# A nanobody against a Desulfobulbales phage tail protein

Target sequence: MNPRFVLGANSLQFTRGIRYPVSRPVEKIQVIDRTGGGSLQVEDLGTTIKTFPIVFRGLPLADYQALKTWHNTICNGAANPFTYYDEEGNAHTVRLLTTKIDFPETSYHRFAGELLLEVVG

Starting nanobody, numbered sequentially along the chain: DVQLVESGGGLVQPGGSLRLSCAASGRTLSDYNVGWFRQAPGKAREFVVAINPYGDTHDAVSLEGRFTISRDNAKNTVYLQINSLRPEDTAVYYCASVGPGFYFNAEDESQYDYWGQGTLVTVSS

Predicted structure:
Amino acid sequence: MNPRFVLGANSLQFTRGIRYPVSRPVEKIQVIDRTGGGSLQVEDLGTTIKTFPIVFRGLPLADYQALKTWHNTICNGAANPFTYYDEEGNAHTVRLLTTKIDFPETSYHRFAGELLLEVVG
Amino acid sequence: DVQLVESGGGLVQPGGSLRLSCAASGRTLSDYNVGWFRQAPGKAREFVVAINPYGDTHDAVSLEGRFTISRDNAKNTVYLQINSLRPEDTAVYYCASVGPGFYFNAEDESQYDYWGQGTLVTVSS
Repeated sequence: MNPRFVLGANSLQFTRGIRYPVSRPVEKIQVIDRTGGGSLQVEDLGTTIKTFPIVFRGLPLADYQALKTWHNTICNGAANPFTYYDEEGNAHTVRLLTTKIDFPETSYHRFAGELLLEVVG
Repeated sequence: DVQLVESGGGLVQPGGSLRLSCAASGRTLSDYNVGWFRQAPGKAREFVVAINPYGDTHDAVSLEGRFTISRDNAKNTVYLQINSLRPEDTAVYYCASVGPGFYFNAEDESQYDYWGQGTLVTVSS
């Protein structure tokens, strides 16, 4: 399924899918030190980071313009979390961490670029 | 084409409640995005609340949750429930709609293709 963003009644249904390969990074925030005896000391800061790097290849002009409006007006950069429906239709609450939407036009009215979404909470 | 008729406006006391109706004819609203806007005398028209075809809702934060939208597909009608009415809620209330599309920005009145003629709500002080 093509990606979809929802915030309240606002919606953006992309008309193009994401580019493979697809990744879903998961990261733990930890401080790892070695003791004087050589043992590992691990401080777990209690945070797991999950992100969705979304890559578009050939995003149509209308989709790209709507994405810029979504960024500037609806989610206000990273300020307002929203629902992301992934390629399998699963819902995730995310923030858009990509603060600059400036996708190169790779052919007439077709844009290529990447978004980074981070799961909230 | 969709024709929208608002009803249920009138004179109410502060602190009261009122339910407005937006009845549609010509086409079903079940697949439509529907929004309520209002215009107070001498002011620009402002967004109140909206509902999408999936039942997700979005209200204006400044209205403090006092405005609730609902949909009755069997009656082809959308409702606006207004609670804890204040004198500043005095306005003409408009129902607006637009069919499904790839993009919907509920607060942008230019997104809406069909508008009703409005119903007046007066909150006496």

Every structure and outcome here is a computed prediction, not a measurement.

## CDR2 and the aromatic residues of CDR3

Problem 1. Does H58D improve predicted binding, or is it a liability?

Solution. It is a large liability. Binder H58 rests against target G8 and A9, and with aspartate the nanobody cannot be reliably placed. A short, charged side chain probably covers this uncharged loop poorly. The starting sequence remains the working design.

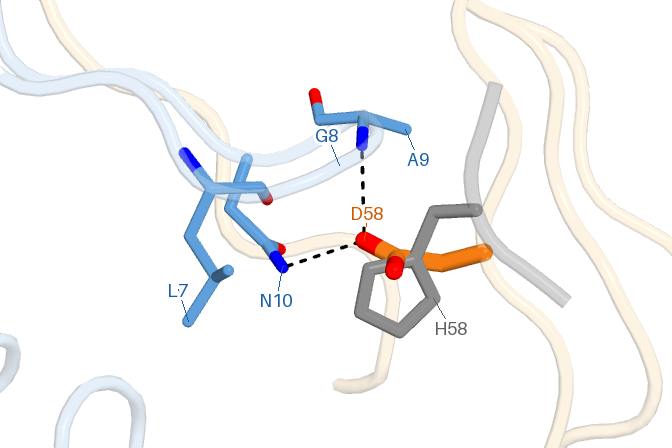
H58D, with the old side chain gray, the new one orange, and target L7, G8, A9 and N10 blue. The close-ups each come from a single predicted structure, whose polar contacts are dashed; the discussion ignores those that don't recur across predictions.

Problem 2. Should F102Y be considered a downgrade?

Solution. Yes, a severe predicted downgrade. Binder F102 contacts target L12, A62 and A66, and forms a backbone hydrogen bond with Q13. Tyrosine leaves no dependable complex, suggesting that this nonpolar patch resists the hydroxyl's bulk or polarity.

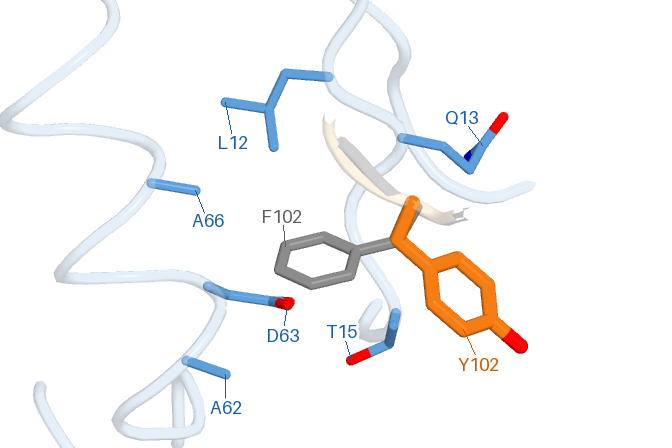
F102Y beside target L12, Q13, A62 and A66.

Problem 3. Would the D56F, T57D, F104Y variant bind better or worse?

Solution. Worse, by prediction. Binder D56 and T57 graze target G8 and A9, while binder F104 covers A9 and pairs its backbone with target S11. The variant's placement is uncertain, so contacts cannot identify the cause.

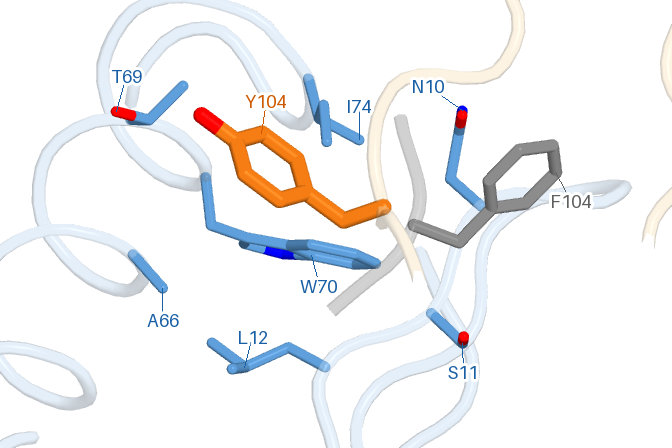
F104Y overlaid on the earlier pose, near target N10, S11 and L12.

Problem 4. Does Y103R bring about stronger binding?

Solution. No, predicted binding weakens greatly. Binder Y103 lies against target L12, A66, T69 and I74. Arginine yields no settled arrangement, plausibly because a flexible, charged chain replaces a ring on a mostly nonpolar surface.

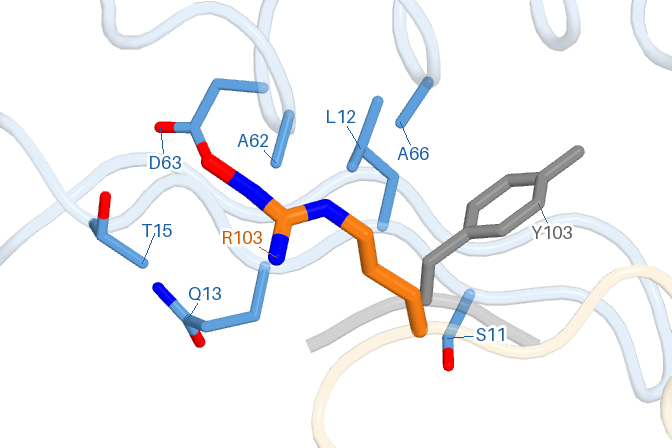
Y103R near target L12, D63 and A66.

Problem 5. Could I51G, N52E and Y54F give a tighter hold?

Solution. No, a much looser hold is expected. Binder N52 contacts target A9, which binder I51 only brushes, and Y54 has no consistent partner. No clear complex emerges. Added charge or a loop loosened by glycine could be responsible.

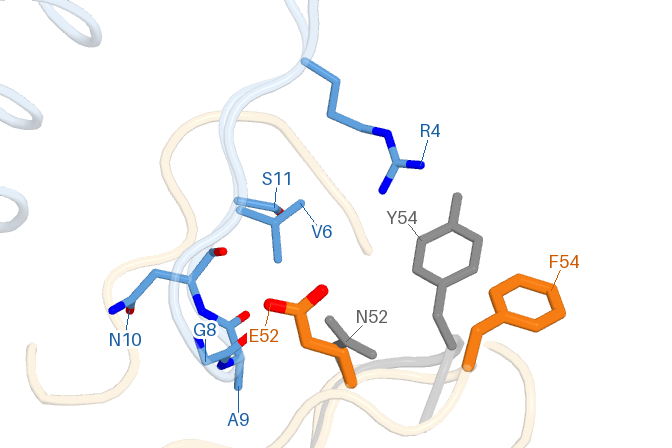
N52E and Y54F overlaid on the earlier pose, near target R4, V6 and A9.

Problem 6. Do H58F, F102K, Y103W and N105W improve binding, or are they a liability?

Solution. They are a major predicted liability. All replace contacting residues, including binder N105 against target I74, and the binding mode becomes uncertain. Lysine facing the nonpolar patch is a suspect, but is not tested alone.

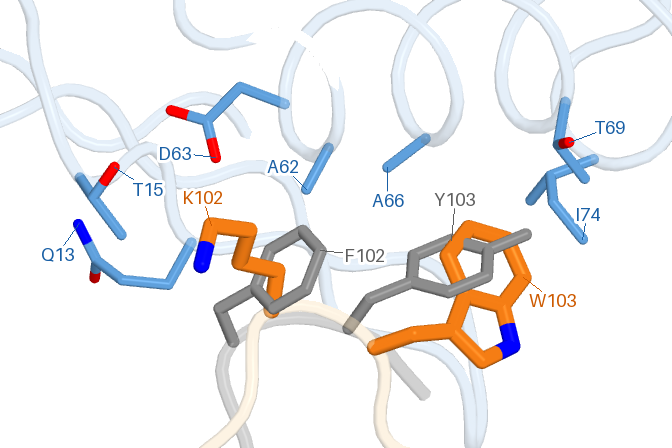
F102K and Y103W near target A62, A66, T69 and I74.

Problem 7. Is the D56E, F102I, F104I, A106P variant a downgrade?

Solution. Yes, a steep one in the prediction. The backbones of binder F102, F104 and A106 hydrogen-bond to target Q13, S11 and N10, respectively. The variant has no trustworthy fit. Proline might distort this stretch, though the other substitutions may contribute.

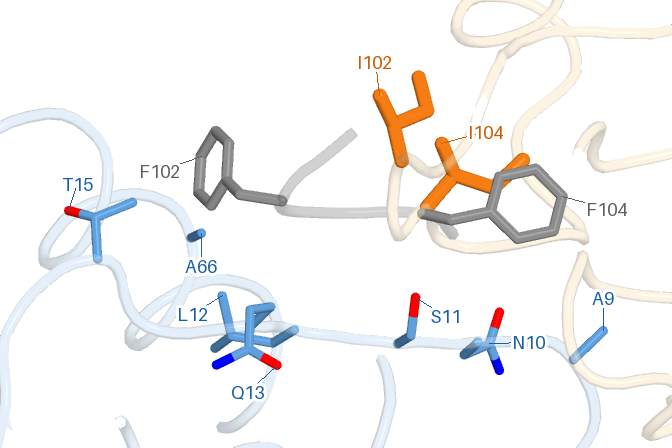
F102I and F104I overlaid on the earlier pose, along target S11, L12 and Q13.

Problem 8. Would N52L, D56S and F102W make the nanobody bind better or worse?

Solution. Far worse, as modelled. Binder N52 meets target A9 and binder F102 meets target L12, A62 and A66, but afterwards neither position can be reliably located. Tryptophan may be too large, in keeping with F102Y.

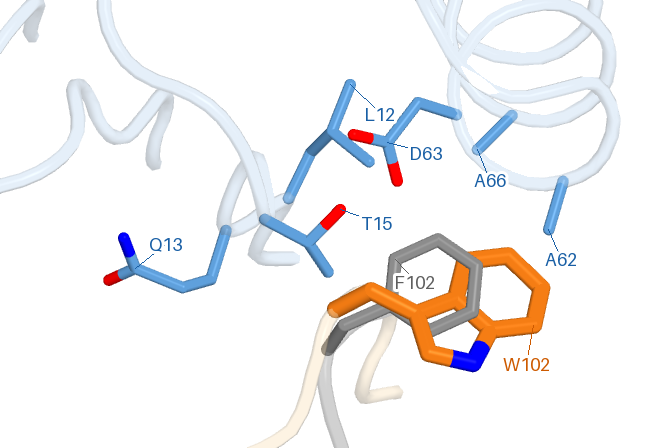
F102W beside target L12, A62 and A66.

Problem 9. Do A50L, Y103G and E107Q strengthen binding?

Solution. No, computed binding falls sharply. Binder A50 and E107 only skim target A9 and N10, whereas glycine removes a ring that spans target L12 to I74. That loss may explain why no convincing complex forms. The working design is still the starting sequence.

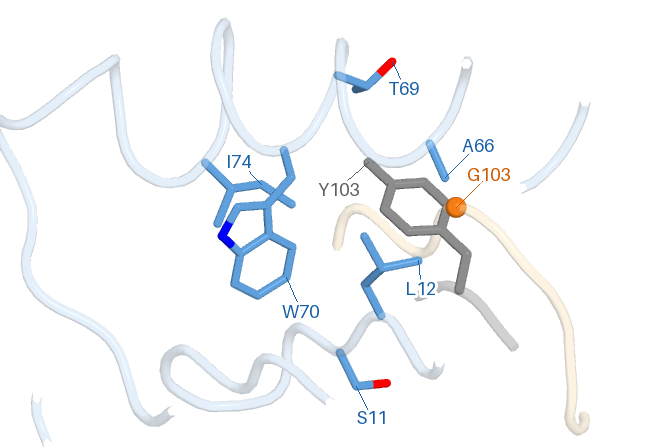
Y103G overlaid on the earlier pose, near target L12, A66, T69 and I74.

## CDR3 along the target's strand and helical face

Problem 10. Could F102L give the binder a tighter hold?

Solution. Yes, a tighter hold is predicted, and F102L enters the working design. Leucine keeps the contacts with target L12, A62 and A66 and the backbone bond to Q13, and adds D63. A smaller nonpolar side chain seems to fit more comfortably.

The nanobody also shifts. Its Y54 meets target R4 and hydrogen-bonds to Q13, and its D56 forms a salt bridge with R4. In exchange, binder N52 leaves target A9, and binder Y103 moves off target L12 and A66 to lie at N10.

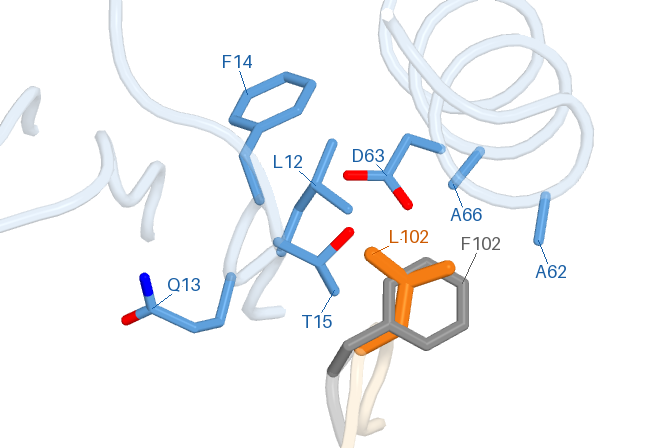
F102L among target L12, Q13, A62, D63 and A66.

Problem 11. Do T57S, Y103F and F104I improve binding, or are they a liability?

Solution. They greatly improve predicted binding, and all are carried forward. Binder Y103 hydrogen-bonds to target N10, whereas F103 nestles among target L12, A66, T69, W70 and I74, a setting suited to a nonpolar ring. Binder I104 retains the backbone bond to target S11, and binder S57 lightly brushes the target loop.

The nanobody shifts again, gaining hydrogen bonds from its H58 to the target A9 backbone and from its A106 backbone to target N10. It gives up the R4 salt bridge and the bonds from its Y54 and D56 to target Q13 and Y85. The reseated ring is a plausible cause of the gain, but this trial cannot separate the substitutions.

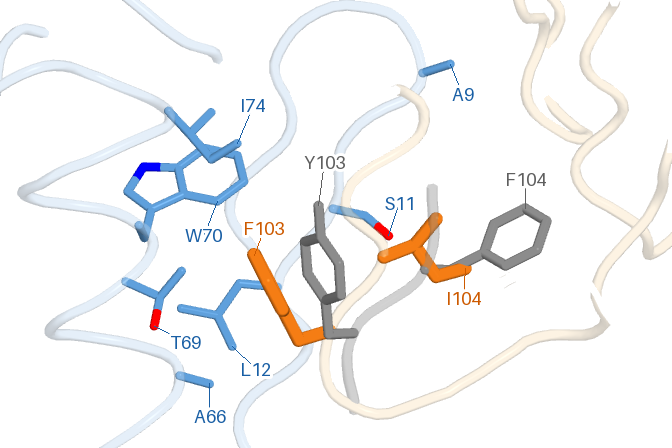
Y103F and F104I with target S11, L12, A66, T69, W70 and I74.

Problem 12. Should the A50M, D56N, F103Q variant count as a downgrade?

Solution. Yes, a large predicted one. Binder A50 and D56 scarcely reach the target, while F103 is well seated against the helical face. The variant lacks a credible placement, perhaps because polar glutamine cannot replace the ring's packing.

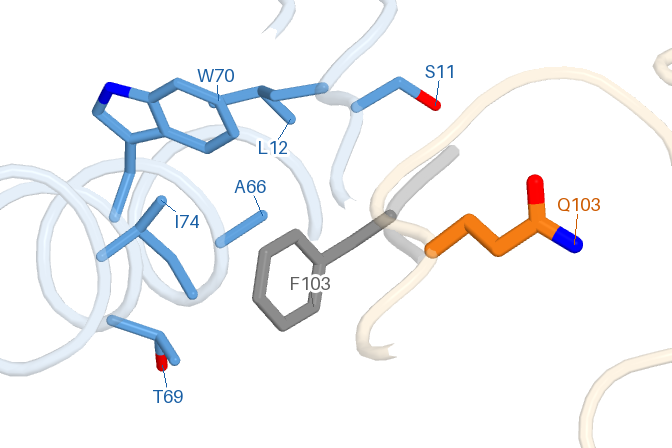
F103Q facing target L12, A66, W70 and I74.

Problem 13. Would the A50E, L102Y, F103Y variant bind better or worse?

Solution. It is expected to bind far worse. Binder L102 and F103 both contact target L12 and A66, and no dependable arrangement survives the changes. Trial 2 casts suspicion on tyrosine at 102, although a new charge near target A9 could also hurt.

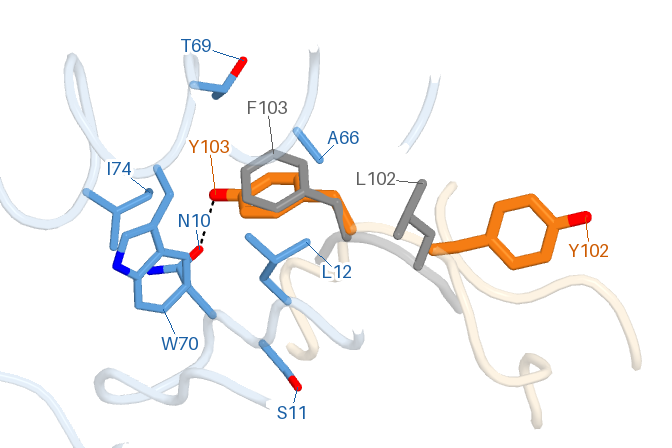
F103Y and L102Y near target L12, A66, W70 and I74.

Problem 14. Do T28S, G99P, F103Y and I104Y bring about stronger binding?

Solution. Yes, modelled binding is stronger, and all join the working design. Binder Y103 keeps target T69, W70 and I74 but loses L12 and A66. Binder Y104 adds contact with target A9 while preserving the S11 backbone bond.

Elsewhere, binder A106 loses contact with A9, while binder N52 settles against it and hydrogen-bonds to its backbone. Binder D56 meets target V6. Positions 28 and 99 have no lasting target contact before or after, though proline might stiffen CDR3. No single substitution can be credited.

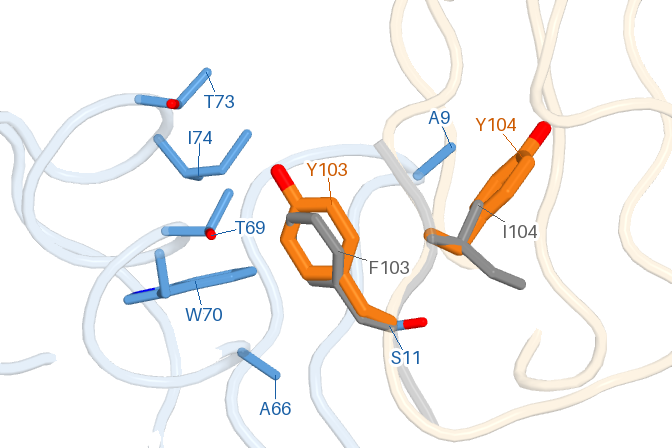
F103Y and I104Y with target A9, S11, T69, W70 and I74.

Problem 15. Could L102I, Y103G and N105Y tighten the hold?

Solution. No, the predicted hold is looser. Binder I102 keeps the backbone bond to target Q13 but trades L12 and A66 for T15. Glycine gives up the ring's contacts with target T69, W70 and I74. Binder Y105 reaches T69 and I74 and hydrogen-bonds to the target A66 backbone, apparently only partial compensation.

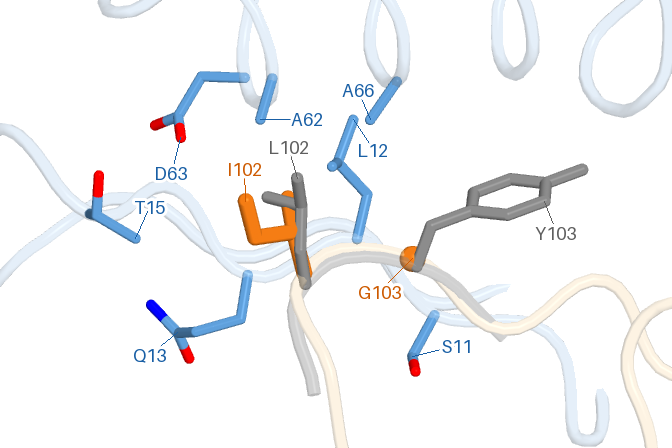
L102I and Y103G near target L12, Q13, T15 and A66.

## Both binder loops across the site

Problem 16. Do N52D, Y54L, G101L and Y104Q improve binding, or are they a liability?

Solution. They are a serious liability in the prediction. The nanobody shifts, its D52 exchanging target A9 for a salt bridge with R4, and its L54 meeting target M1 and Y85. Binder Q104 keeps the backbone bond to target S11 but loses A9, and position 101 stays peripheral.

Binder Y103 leaves target T69 and I74 for N10, and binder D56 trades target V6 for a hydrogen bond to Y85. The new polar contacts seem not to repay the lost packing.

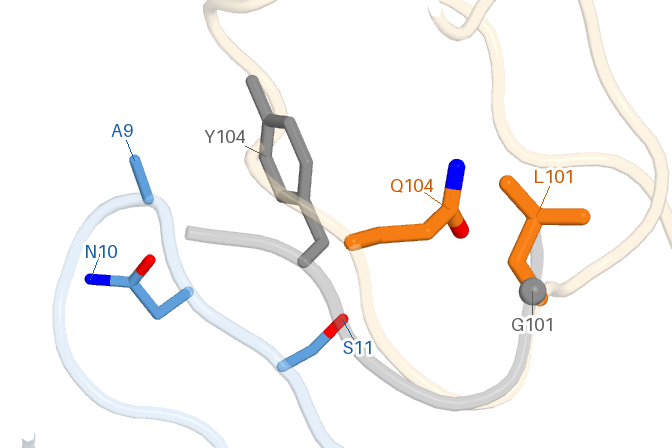
Y104Q and G101L with target A9, N10 and S11.

Problem 17. Is the A50P, D56E, Y103W, N105H variant a downgrade?

Solution. Yes, a pronounced computed downgrade, so the working design stands. Binder D56 contacts target V6, and binder Y103 the helical face, but the variant cannot be placed with confidence. Tryptophan may crowd that face, or proline may disturb the base of CDR2.

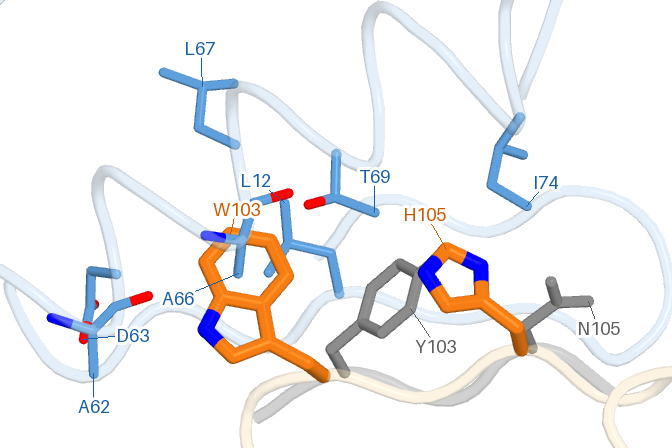
Y103W and N105H overlaid on the earlier pose, near target A66, T69 and I74.

## The whole interface

The best design comes from trial 14 and is predicted to bind far better than the start, with a confidently modelled interface. It carries T28S, T57S, G99P, F102L and F104Y, with position 103 back at tyrosine.

Final sequence: DVQLVESGGGLVQPGGSLRLSCAASGRSLSDYNVGWFRQAPGKAREFVVAINPYGDSHDAVSLEGRFTISRDNAKNTVYLQINSLRPEDTAVYYCASVPPGLYYNAEDESQYDYWGQGTLVTVSS

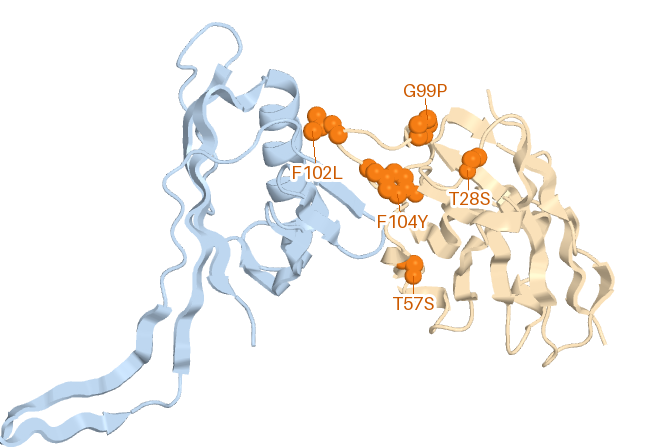
The final complex, with the target pale blue, the binder pale orange, and side chains that differ from the start as orange spheres.

The predictions favor a CDR3 whose backbone at 102, 104 and 106 hydrogen-bonds to target Q13, S11 and N10. Leucine is preferred at binder 102, against target L12, A62 and A66, and is the only gain shown by a lone substitution. Binder 103 suits phenylalanine or tyrosine against target T69, W70 and I74. Binder 104 accepts phenylalanine, isoleucine or tyrosine, with the rings also reaching target A9. In CDR2, the favored design keeps N52 and H58 against A9 and its backbone.

The clearest things to avoid are aspartate at 58, tyrosine at 102 and arginine at 103. Combined substitutions also argue, less directly, against tryptophan at 102 or 103, removing the ring at 103, and acidic residues at 50 or 52.